# Editing an antibody against a Pseudomonas Cro/CI family regulator

The target is a Cro/CI family transcriptional regulator from Pseudomonas, or possibly one domain of it. The site consists of a short, arginine-bearing loop, the helix leading into it, and neighbouring residues from earlier and later in the chain.

Target sequence: MSLHAYIKALDRAALDDLARRCQTTAGQLKQIAYGNRRANAGLAINLERETGGQVACEELRPDIDWAYLRQSNKDTRQ

Starting antibody Fv: VH: QVQLVQSGAEVKKPGASVKVSCKAFGYTFTDYAMHWVRQAPGQGLEWVGWIIPDDGDTNYAQKFQGRVTMTRDTSISTAYMELSRLRSDDTAVYYCARPYPGENHIGIWGQGTMVTVSS VL: DIQMTQSPSSVSASVGDRVTIACRASESVNDDLNWYQQRPGKAPQLLIYAADKLQSGVPSRFSGSGSGTDFTLTINSLQPEDFATYYCQQTYDESITFGGGTKLEIK

All structures and binding effects described here are computed, and none has been measured. Numbering runs sequentially along each chain rather than by an antibody convention. Antibody residues are marked heavy or light, and unmarked residues belong to the target. Each variant is compared with the parent sequence, meaning the best design so far.

## 1. Heavy E103Q

Heavy Glu103, in CDR-H3, only grazes Arg38, and E103Q removes its charge while keeping its size. Predicted binding is about the same, so the edit is not kept. The glutamine finds no steady partner, which suggests that the charge contributes little.

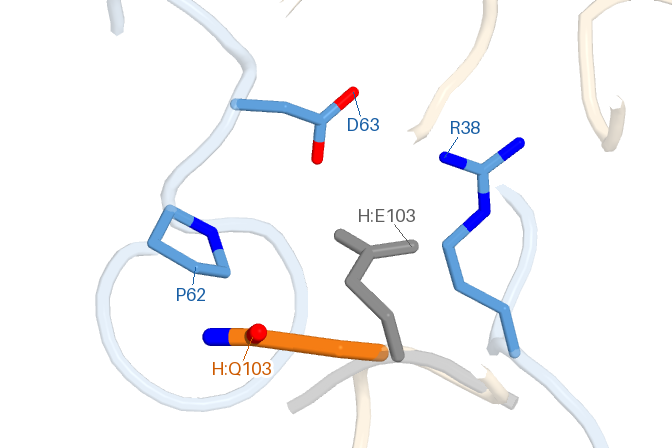
Heavy E103Q is shown with Arg38, Pro62 and Asp63, the old side chain in gray, the new in orange and target residues in blue. These views use one predicted model apiece and draw its polar contacts as dashes; the description keeps to bonds found in a majority of the models.

## 2. Heavy D54L

In CDR-H2, heavy Asp54 forms a salt bridge with Lys8 and both hydrogen-bonds to and rests against Tyr34. D54L substitutes a hydrocarbon side chain of similar shape.

The edit is expected to hurt and is discarded. The variant cannot be placed reliably on the target, plausibly because leucine can supply neither polar interaction.

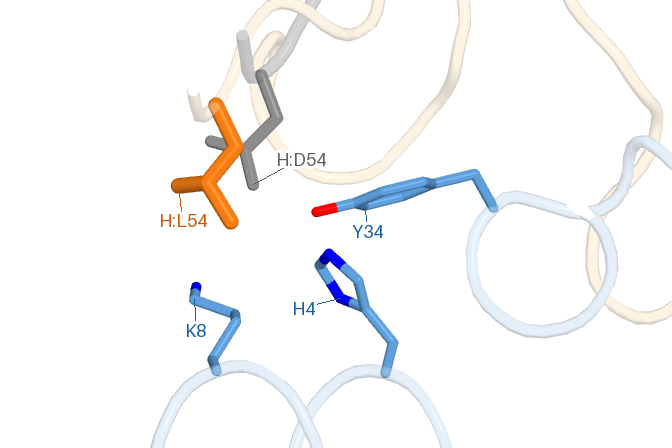
Heavy D54L is shown with His4, Lys8 and Tyr34.

## 3. Heavy P99M

P99M puts a flexible methionine in place of heavy Pro99, a CDR-H3 residue lying against Gly35. The variant is expected to bind much like the parent sequence, which stays.

Methionine only brushes Gly35. Heavy Trp50 loses its packing with Asn36, as does heavy Asn104 with Arg37 and Arg38, while light Asp32 gains a salt bridge to Arg37. These changes may offset one another.

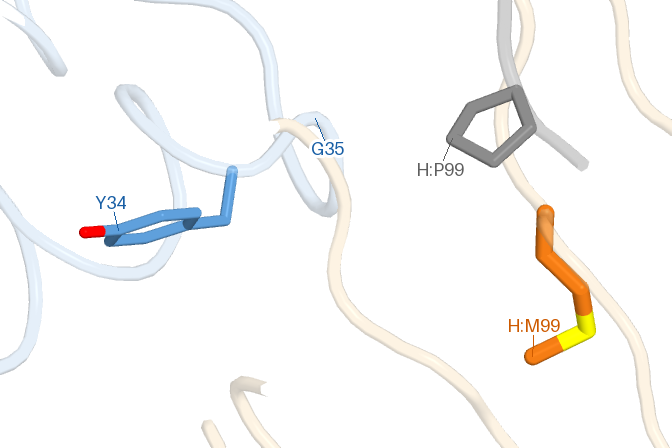
Heavy P99M is shown with Tyr34 and Gly35.

## 4. Heavy G102Y

Heavy Gly102, in CDR-H3, lies just within reach of Arg38, Glu59, Leu60 and Pro62. G102Y adds a large aromatic side chain.

No appreciable change in binding is predicted, and glycine stays. The tyrosine makes only glancing contacts, so it probably buries little surface. Elsewhere, heavy Asp31 gains a hydrogen bond to His4, and heavy Asn104 loses its packing with Arg38.

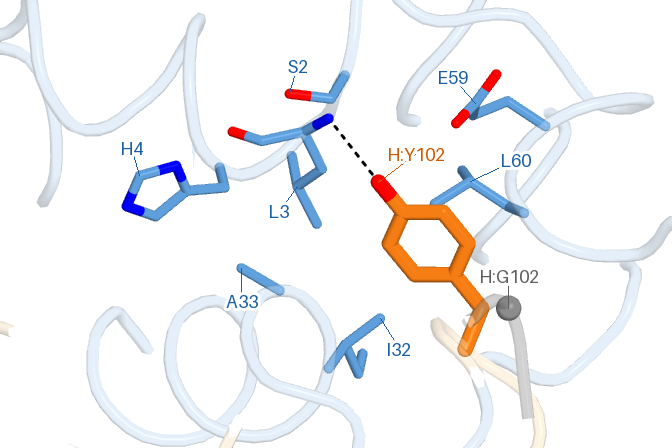
Heavy G102Y is shown with target residues including His4, Ile32, Glu59 and Leu60.

## 5. Heavy P99L

P99L replaces heavy Pro99, the neighbour of Gly35, with a branched hydrophobic residue. This is expected neither to help nor to hurt, and it is not adopted.

Leucine has no lasting target contact, and the surrounding contacts shift as they do with methionine. Extra hydrophobic bulk apparently offers nothing here.

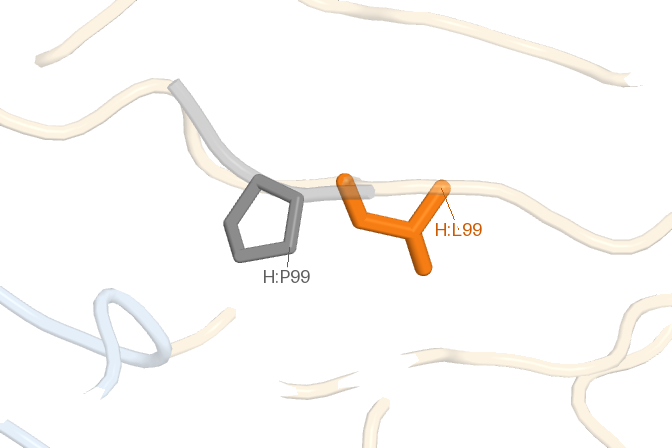
Heavy P99L is shown with the old binder laid onto the new pose and no target residue near enough to draw.

## 6. Heavy D55E

Heavy Asp55, in CDR-H2, forms a salt bridge with Lys30, and D55E lengthens it by one methylene group. The variant is expected to be a comparable binder, leaving the parent sequence unchanged.

The salt bridge survives, and heavy Asp31 gains a hydrogen bond to His4. The flexible lysine seems to accommodate either acid.

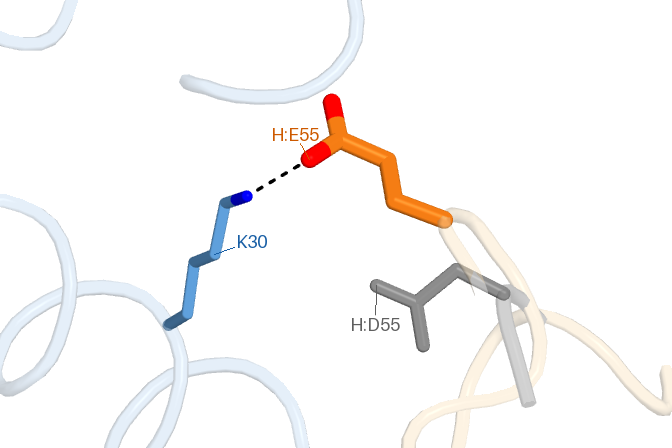
Heavy D55E is shown with Lys30.

## 7. Light E94N

Light Glu94, in CDR-L3, makes faint contact with Gln31 and Arg37. E94N substitutes a shorter, neutral amide.

Predicted binding holds level, and glutamate remains. Asparagine hydrogen-bonds to both target residues, but such bonds may merely replace those made with water.

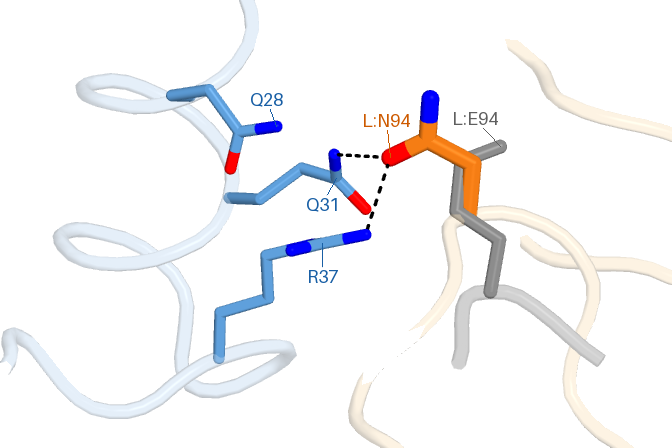
Light E94N is shown with Gln28, Gln31 and Arg37.

## 8. Heavy D57I

Heavy Asp57 is the other CDR-H2 acid paired with Lys30, and D57I makes it hydrophobic. A weaker binder is expected, so the edit is rejected.

No dependable bound arrangement emerges. The likely cost is the salt bridge, since isoleucine cannot balance the lysine's charge.

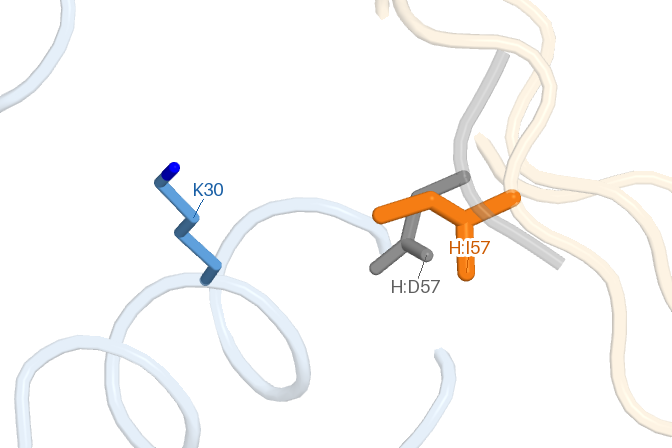
Heavy D57I is shown with Lys30.

## 9. Heavy E103F

E103F exchanges heavy Glu103, with its marginal contact to Arg38, for an aromatic residue. The variant is expected to be a stronger binder and becomes the parent sequence.

Phenylalanine also just grazes Arg38, so the contacts do not explain the gain. Because glutamine makes no difference here, charge removal alone is an unlikely cause.

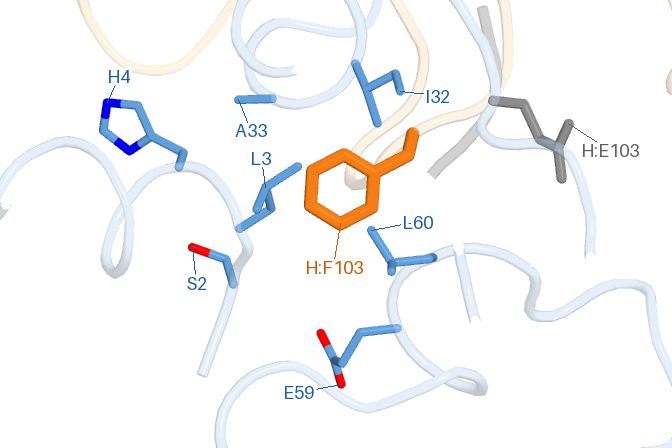
Heavy E103F is shown with target residues including Leu3, Ile32 and Leu60.

## 10. Heavy W50M and light D31P

Heavy W50M removes a CDR-H2 ring that lies against Gln31 and Asn36. Light D31P removes a CDR-L1 aspartate that pairs with Arg38 but also sits near the like-charged Asp63.

Together the edits are expected to hurt greatly, and neither is kept. The complex is too uncertain for new contacts to be assigned. Lost aromatic packing, a lost salt bridge or proline's backbone restriction could each contribute, and this variant cannot separate them.

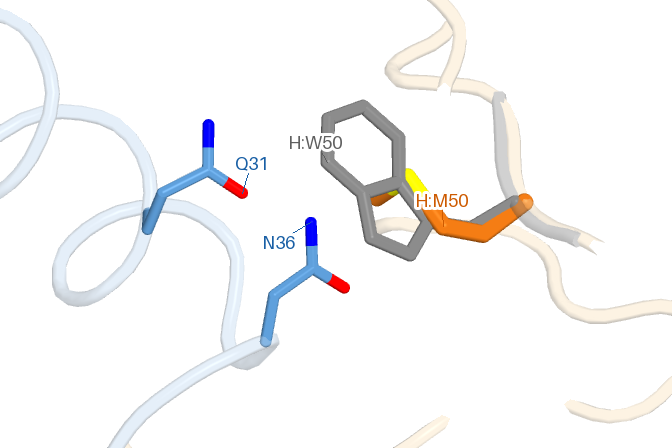
Heavy W50M is shown with Gln31 and Asn36, the variant laid onto the earlier design's pose.

## 11. Heavy Y100R

Heavy Tyr100, in CDR-H3, has no persistent target contact. Y100R gives this position a positive charge.

The edit is expected to help and joins heavy E103F in the parent sequence. Arginine merely brushes Gly35, too little to account for the result. An effect on loop shape or longer-range electrostatics is possible.

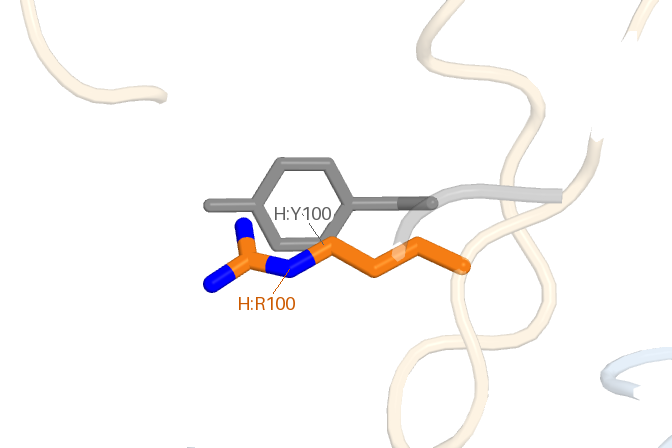
Heavy Y100R is shown with no target residue close enough to draw.

## 12. Heavy G102N

G102N places an amide on heavy Gly102, which still skims Arg38, Glu59, Leu60 and Pro62. This variant is expected to be a weaker binder and is set aside.

Asparagine makes a backbone-to-backbone hydrogen bond with Ile32 and packs against Leu60, but heavy Pro101 loses its packing with Gly35. The new contacts may draw the loop out of a better position. Size alone seems an insufficient explanation, as tyrosine is tolerated in an earlier parent sequence.

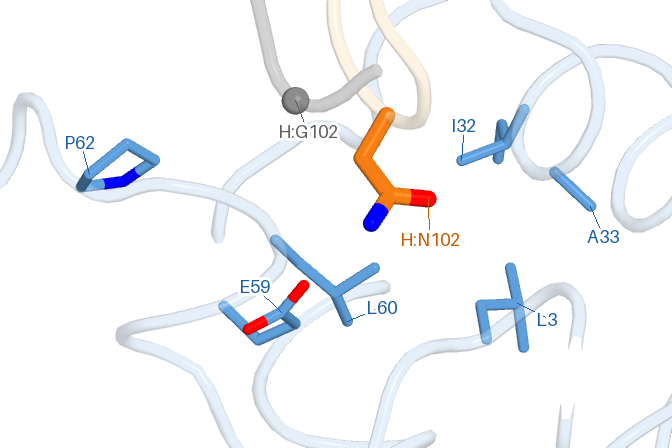
Heavy G102N is shown with target residues including Ile32, Leu60 and Pro62.

## 13. Heavy D57E and light Y92H

Heavy D57E lengthens an acid paired with Lys30. Light Y92H replaces a CDR-L3 tyrosine whose backbone hydrogen-bonds to Arg37.

The pair is expected to help, and both edits are carried forward. Heavy Glu57 keeps the salt bridge, light His92 has no stable target contact, and light Glu94 gains a salt bridge with Arg37. Better reach to Lys30 or the new pairing with Arg37 could be responsible, so neither edit earns sole credit.

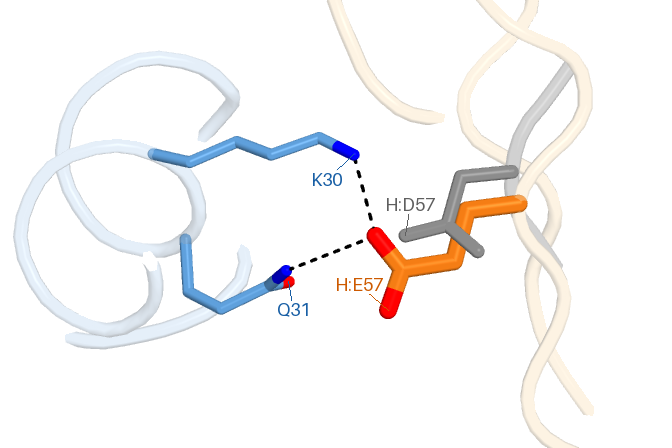
Heavy D57E is shown with Lys30 and Gln31.

## 14. Heavy P99T and heavy F103I

In the current parent sequence, heavy Pro99 rests on Gly35 and heavy Phe103 on Pro62. P99T introduces a small polar residue, and F103I a smaller hydrophobic one.

A stronger binder is expected, and this variant becomes the parent sequence. Heavy Thr99 stays against Gly35 and hydrogen-bonds to the Tyr34 backbone, while heavy Ile103 only grazes Pro62. Heavy His105 now packs against Asn36 and hydrogen-bonds to its backbone, and light Ala50 meets Asp63. Heavy Asp54 loses its bridge to Lys8, and heavy Asn104 its packing with Arg37 and Arg38.

Threonine's hydroxyl may suit the target backbone in a way that methionine and leucine cannot, although the two edits are not tested separately.

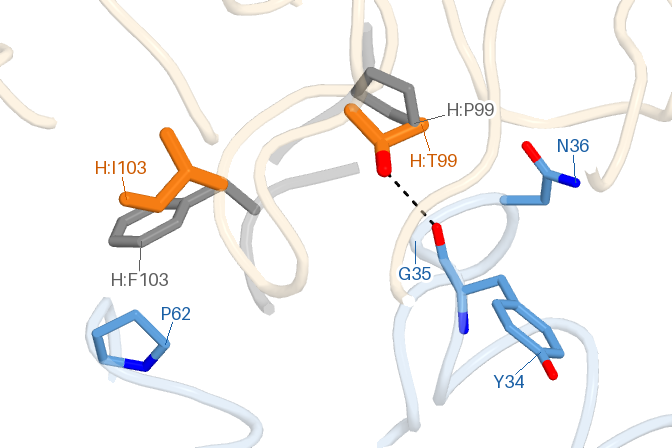
Heavy P99T and F103I are shown with Tyr34, Gly35, Asn36 and Pro62.

## 15. Heavy E57T and light K53N

Heavy E57T removes an acid that bridges to Lys30. Light K53N neutralizes a CDR-L2 lysine lying against Asp63.

The variant is expected to be a far weaker binder, and the parent sequence stands. Heavy Thr57 has no steady partner, and light Asn53 scarcely reaches Asp63. Heavy Asp55 also loses its bridge to Lys30, and heavy His105 its hold on Asn36, although heavy Asn104 regains its packing with both arginines. Leaving Lys30 unpaired is a plausible cause that agrees with heavy D57I, but the light-chain edit may share the blame.

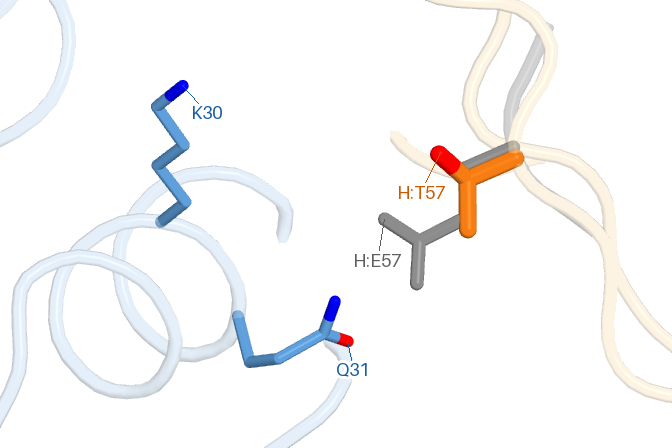
Heavy E57T is shown with Lys30 and Gln31.

## The resulting design

The best design is variant 14, which is expected to be a far stronger binder than the starting antibody. It carries heavy D57E, P99T, Y100R and E103I, together with light Y92H, and its interface is modelled with confidence.

Final sequence: VH: QVQLVQSGAEVKKPGASVKVSCKAFGYTFTDYAMHWVRQAPGQGLEWVGWIIPDDGETNYAQKFQGRVTMTRDTSISTAYMELSRLRSDDTAVYYCARTRPGINHIGIWGQGTMVTVSS VL: DIQMTQSPSSVSASVGDRVTIACRASESVNDDLNWYQQRPGKAPQLLIYAADKLQSGVPSRFSGSGSGTDFTLTINSLQPEDFATYYCQQTHDESITFGGGTKLEIK

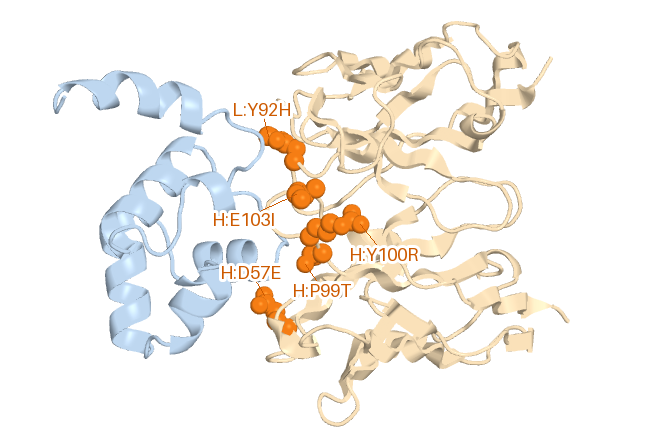
The final complex is shown with the target in pale blue, the binder in pale orange and the side chains that differ from the start as orange spheres.

## What the target wants from a binder

The predictions favor acids facing the target's basic residues. Heavy positions 55 and 57 pair with Lys30, and either acid serves at each. Light Asp31 and light Asp32 pair with Arg38, and light Glu94 with Arg37.

Around Tyr34, Gly35 and Asn36, the favored design combines packing with hydrogen bonds. Heavy Ala33, heavy Ile52 and heavy Asp54 hold Tyr34, while heavy His35, heavy Trp50 and heavy His105 engage Asn36. In CDR-H3, the predictions favor arginine at heavy 100, a hydrophobic residue at heavy 103 and, on the evidence of a paired edit, a small hydrogen-bonding residue at heavy 99.

They disfavor leucine at heavy 54, uncharged residues at heavy 57, asparagine at heavy 102, and the joint replacement of heavy Trp50 and light Asp31. Added contacts alone do not ensure stronger predicted binding, so an edit is best judged by what it displaces as well as by what it gains.